The starting design was an 89-residue minibinder set against a bacterial multi-ubiquitin domain-containing protein, possibly a single domain of it.

Target sequence: MAEQRPESKDGKFTYKVNGTQFDSKSEFLTAREILEMAAKASVIPGKPDEYYLQGDKRRYKDDDKIDLQEDNIFITIPNTPTPVASRNRV

Starting binder: SNILVLSKEEALELAKEQIEILEKNPDPNNPAYFIIVLEGGSEDDAKDVDFYPDQKTGKPKVSIFDKNDNFVASLSGEGIAEKVVEVLQ

A model of the two together, with the target as the first chain:
């Protein structure tokens, strides 16, 4: 007796943050919601508001709405630029 | 602000250094992000340049956005550091 598993189409939506997979019952999430789930899972070491969420061709932050059917593979980027040790070199 | 005003040579050296780091140690939890404008440009020409591992391949990838967060380019493959400089021009 196999339980019916929904296909990824209508039953749930999957996404990845820094290579870790998550599930959502909703097609739409905000960037804050995704970053909160990543922080809760210890995928990011900092707080959600210290990052922006980068999809394929767009950055997302705060209450930016994300359609998981359009963008579902994300990386987190700290929203403070990387320090440069010396201006005499790149 | 942390805007880097770089010559073409300096931007190429920065990009090569970041690509080398990603090739040797691809860590999605340690991306690099710079705000870069080439010498002679204004603040309005500055680009946000993100260096990170491609989540599908693990290889170096660069995403570039303008100052208004508009997508400019996604770069991967051979000659990626040179392509970064071309986009900044």

The binder lay with its strands against the target. Its Y33, F34 and I35 met the target's P81 to V84 stretch, with Y33 pairing backbone to backbone with T82. Binder D48, D50 and D69 formed salt bridges with target R59, binder Y52 rested on target Q54 and I75, and a binder loop reached target N18.

All structures and effects here were computed by a prediction model, so real binding may differ. Each variant was compared with the template, the best design up to that point.

## Variant 1: Y52->E

Binder Y52->E was predicted to destabilize the complex severely. The tyrosine had hydrogen-bonded to target Q54 and covered I75, whereas the glutamate variant could not be placed reliably. A charged side chain probably made a poor substitute for a ring on that greasy surface.

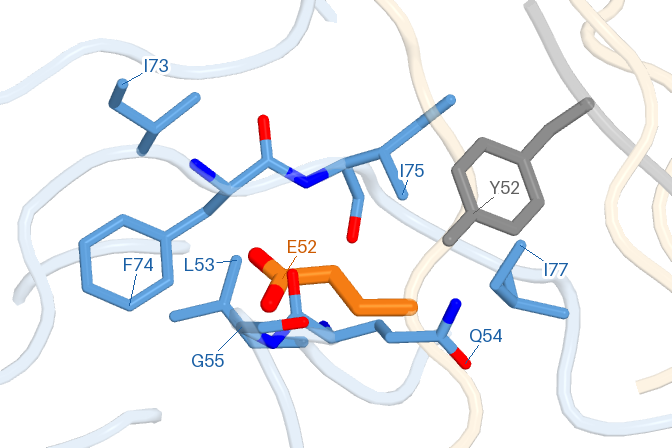
Y52->E laid onto the template's pose near target Q54 and I75, with the old side chain gray, the new one orange and target residues blue. The close-ups each come from a single predicted structure, whose polar contacts are dashed; some don't hold up in repeat predictions, and the text doesn't count them.

## Variant 2: F71->I

F71->I gave a predicted loss. The binder's ring had lain against target K57, which isoleucine only grazed, and binder F65 also lost K57. A new salt bridge from binder K61 to target D56 evidently did not compensate. A flat ring may cover lysine's long side chain better.

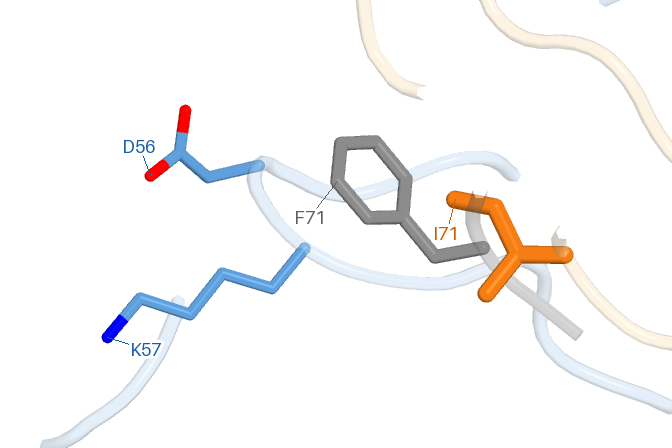
F71->I beside target D56 and K57.

## Variant 3: N29->Y and F65->Y

Together, N29->Y and F65->Y scored below the template. Binder Y29 traded a hydrogen bond to target N18 for contact with N18 and V43. Binder Y65 gained hydrogen bonds to target Q54 and the R59 backbone but left K57. Binder Y33 and Q55 also lost contacts, and neither change could be blamed alone.

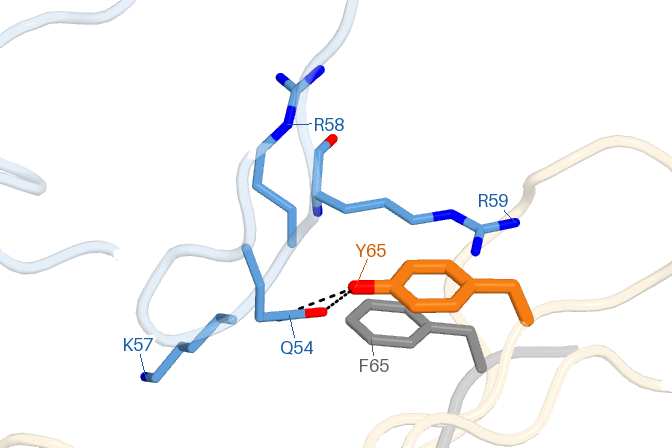
F65->Y among target Q54, K57, R58 and R59.

## Variant 4: A32->G

A32->G was predicted to stabilize the complex and became the template. Both residues only brushed target T82, but binder N29 gained a hydrogen bond to the target's V43 backbone. Glycine's flexibility may have let the preceding loop settle.

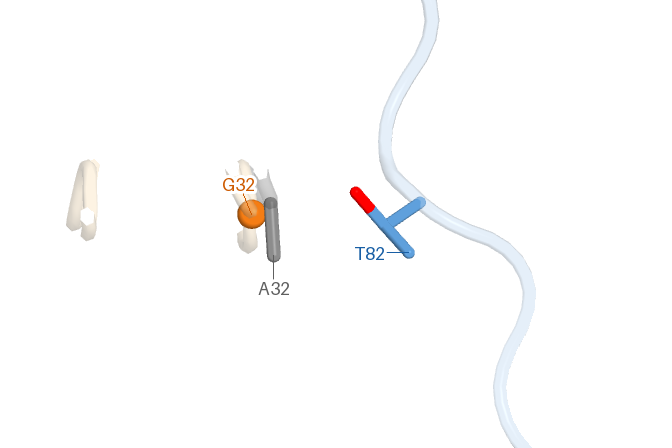
A32->G near target T82.

## Variant 5: P28->S and Y52->F

Combining P28->S with Y52->F brought a large predicted loss. Binder S28 gave up proline's contact with target N18, and binder N29 lost its bond to target V43. Binder F52 still touched target Q54 and I75 but had no hydroxyl to bond with Q54. A looser loop, the missing hydroxyl or both could have been responsible.

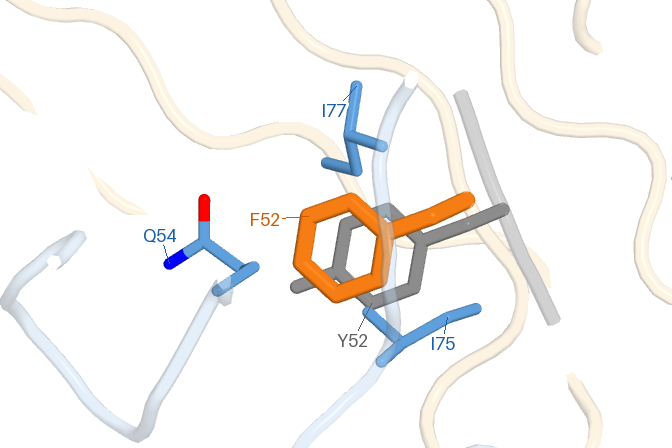
Y52->F beside target Q54, I75 and I77.

## Variant 6: D48->E and D50->S

With D48->E and D50->S, the design was a better predicted binder, and both changes entered the template. Binder E48 kept the salt bridge to target R59. Binder S50 gave up its own, stayed against target I77 and hydrogen-bonded to Q54, while binder Y52 lost that bond. Fewer crowded acids may have helped, though the changes were not separated.

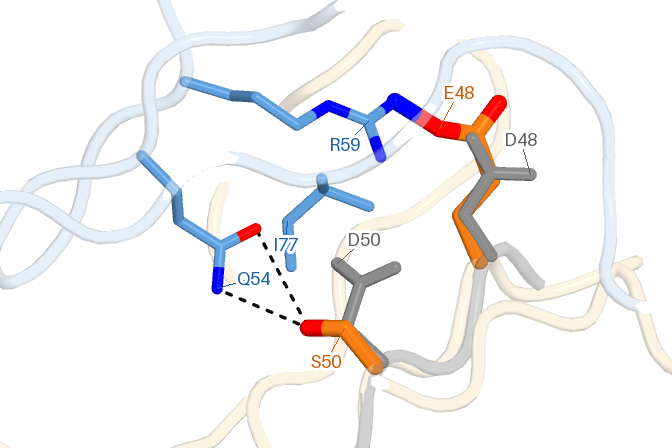
D48->E and D50->S with target Q54, R59 and I77.

## Variant 7: Y33->R

Y33->R scored far below the template. Binder R33 kept the bonds to target T82 and added one to the N79 backbone, but lost the ring's contact with T80 and P81 and put positive charge near R59. Binder E48 lay less closely against target R59, and binder S50 left target Q54 and I77, suggesting a disturbed neighbourhood.

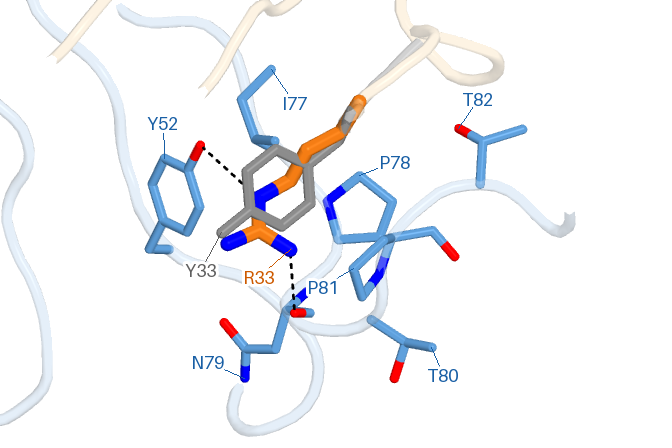
Y33->R with target Y52 and I77 through T82.

## Variant 8: E10->L

E10->L, in the binder's first helix, was predicted to destabilize the complex. Either side chain made only glancing contact with target R87 and N88, and binder Y33 lost touch with target N79. Removing an acid near an arginine may have cost some attraction.

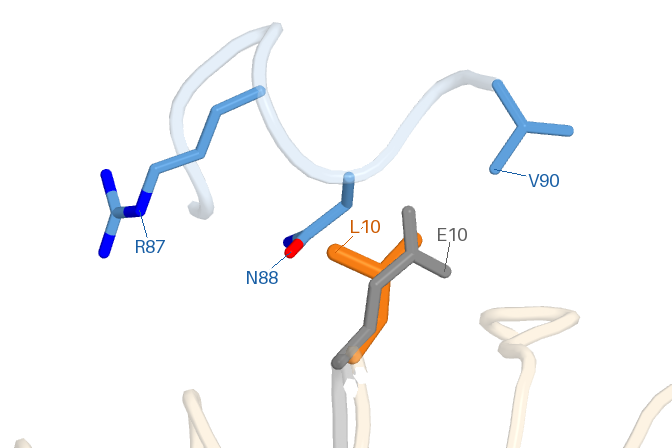
E10->L near target R87, N88 and V90.

## Variant 9: N2->D

N2->D left the prediction essentially unchanged, and the template stayed. The binder's asparagine had skimmed target P81 and R89, while aspartate sat against P81 without forming a salt bridge.

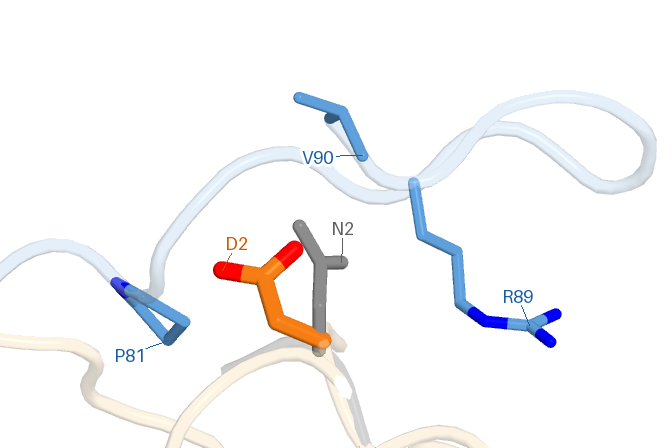
N2->D near target P81, R89 and V90.

## Variant 10: N29->E and I35->L

The pair N29->E and I35->L made a much poorer predicted binder. Binder L35 touched target P81 as isoleucine had. Binder E29 merely leaned on target V43, losing the hydrogen bonds to N18 and the V43 backbone. Glutamate lacks asparagine's donor group, making it the likelier cause, though it was not tested alone.

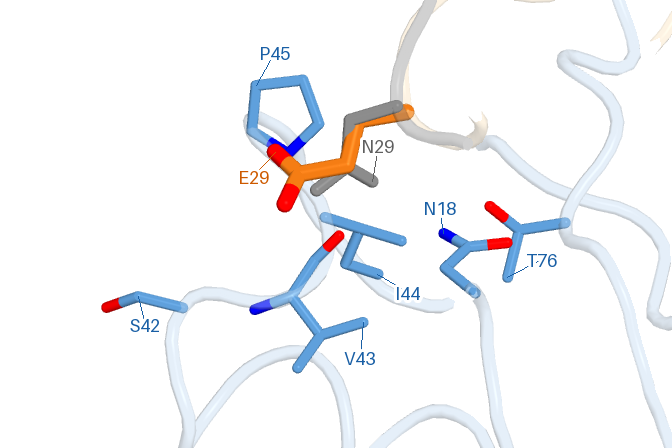
N29->E near target N18, V43 and P45.

## Variant 11: E10->N

A predicted loss followed E10->N. The asparagine lightly touched target N88, R89 and V90 but no longer R87, and binder E48 lost some contact with target R59. Polar and greasy replacements had now both fared worse, hinting that the charge mattered.

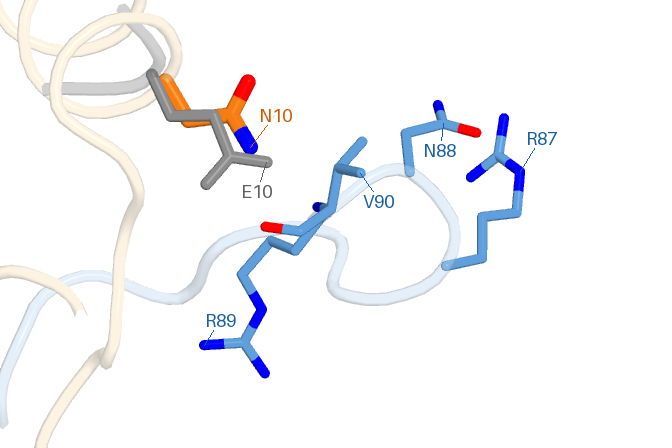
E10->N near target R87 through V90.

## Variant 12: F34->S

F34->S was predicted to destabilize the complex greatly. The binder's ring had covered target T82 and V84, and serine reached neither. The pose shifted, breaking hydrogen bonds from binder Y33 to target T82 and from binder S50 and S63 to target Q54. The ring seemed to anchor the strand.

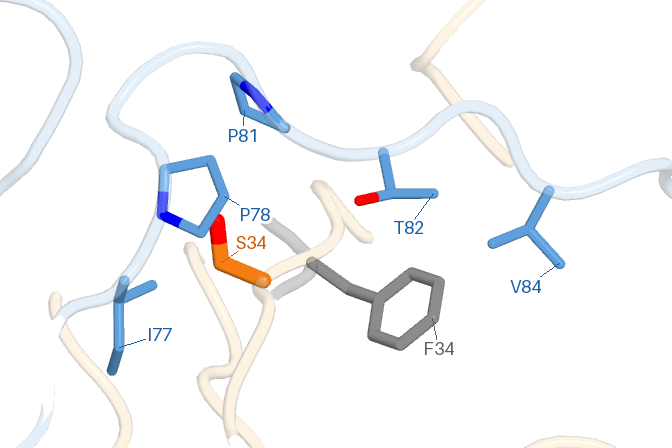
F34->S with target I77, P81, T82 and V84.

## Variant 13: Y33->R and E48->D

Made together, Y33->R and E48->D gave a predicted gain and formed the new template. Binder R33 hydrogen-bonded to the target backbone at P78 as well as N79 and T82, though it remained near R59. Binder D48 stayed snug against target R59 with its salt bridge, and binder S50 switched its bond from target Q54 to target Y52.

Only position 48 distinguished this design from variant 7, so arginine's effect depended on that partner. The shorter acid may have accommodated the neighbouring arginines better.

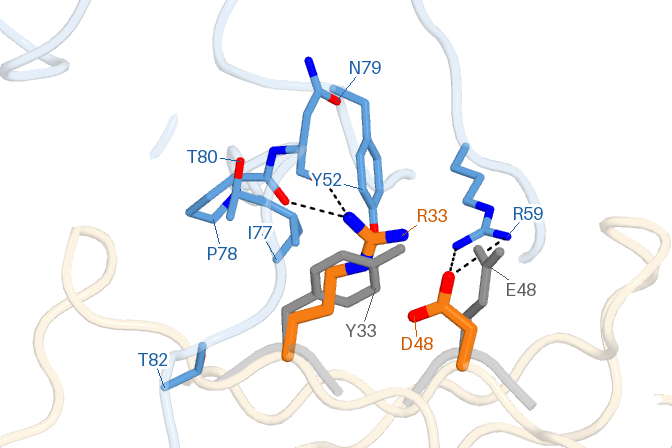
Y33->R and E48->D with target Y52, R59, P78, N79 and T82.

## Variant 14: F34->W and E43->D

F34->W with E43->D was a poorer predicted binder. Binder W34 hydrogen-bonded to the target's T82 backbone but lost V84, and binder D43 lost glutamate's faint contact with target V90. The larger ring may have fitted badly, but the two effects could not be separated.

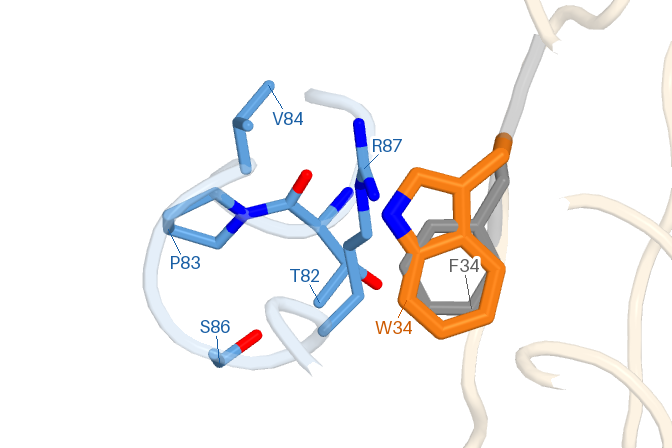
F34->W near target T82, P83 and V84.

## Variant 15: R33->K and D48->E

R33->K plus D48->E scored below the template. Binder K33 preserved the backbone bonds and added contact with target P81. Binder E48 kept its salt bridge but fitted less closely against target R59. As in variant 7, a basic residue at 33 seemed to pair poorly with glutamate, although lysine itself may have contributed.

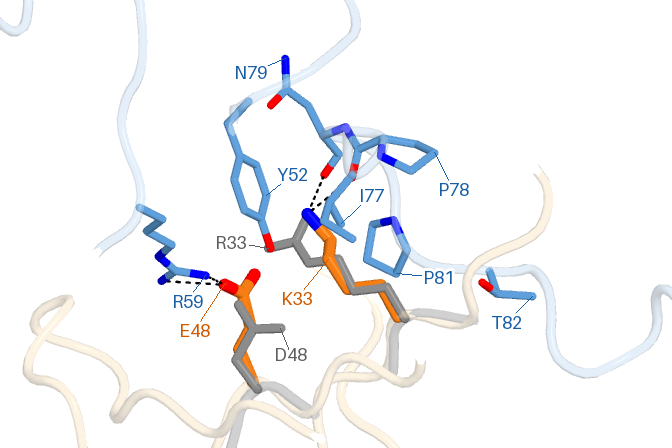
R33->K and D48->E with target R59, P78, N79 and P81.

## Variant 16: D48->R and F71->Y

D48->R and F71->Y together produced a steep predicted loss. No dependable pose emerged to compare with the old contacts, binder D48 with target R59 and binder F71 with target K57. Replacing a salt bridge with repulsion was the probable cause, though the tyrosine was not tested separately.

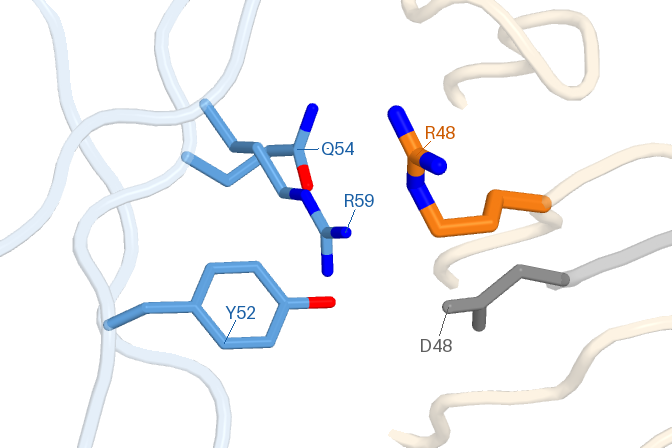
D48->R near target Y52, Q54 and R59.

## Variant 17: D69->N

D69->N scored about level with the template and was not kept. Binder N69 stayed against target R59, replacing the salt bridge with a hydrogen bond. With binder D48 still present, this charge seemed dispensable.

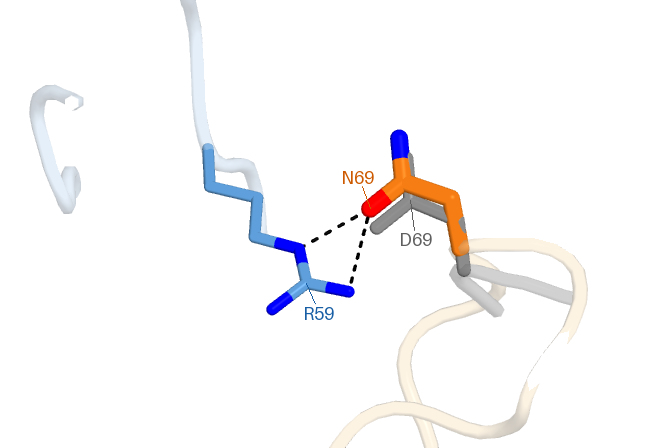
D69->N beside target R59.

## The final design

Variant 13 was the best overall and a far better predicted binder than the start. It carried A32->G, Y33->R and D50->S, with position 48 back at aspartate, and its interface was modelled with confidence.

Final binder: SNILVLSKEEALELAKEQIEILEKNPDPNNPGRFIIVLEGGSEDDAKDVSFYPDQKTGKPKVSIFDKNDNFVASLSGEGIAEKVVEVLQ

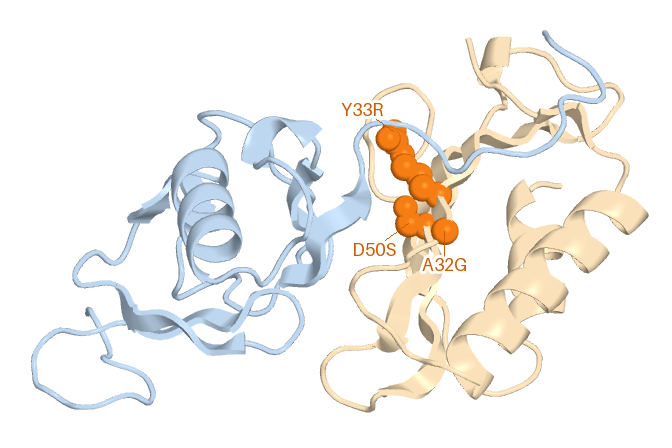
The final complex, with the target pale blue, the binder pale orange and side chains that differ from the start as orange spheres.

## What the target wants

The predictions favored backbone pairing between binder position 33 and target T82, with phenylalanine at binder 34 covering target T82 and V84. Target R59 called for an acid at binder 48, specifically aspartate when 33 was arginine, while neutral polar residues served at binder 50 and 69.

The best design also kept binder Y52 over target Q54 and I75, and aromatic rings at binder 65 and 71 along target K57 to R59. Binder P28 and N29, followed by glycine at 32, suited target N18 and V43. Glutamate was preferred at binder 10, where it finally formed a salt bridge with target R87.

The predictions argued against shrinking the rings at binder 34 or 71, putting an acid at 52, or pairing a basic residue at 33 with glutamate at 48. Less certainly, since the evidence came from paired changes, they also disfavored a positive charge at 48 and replacing N29.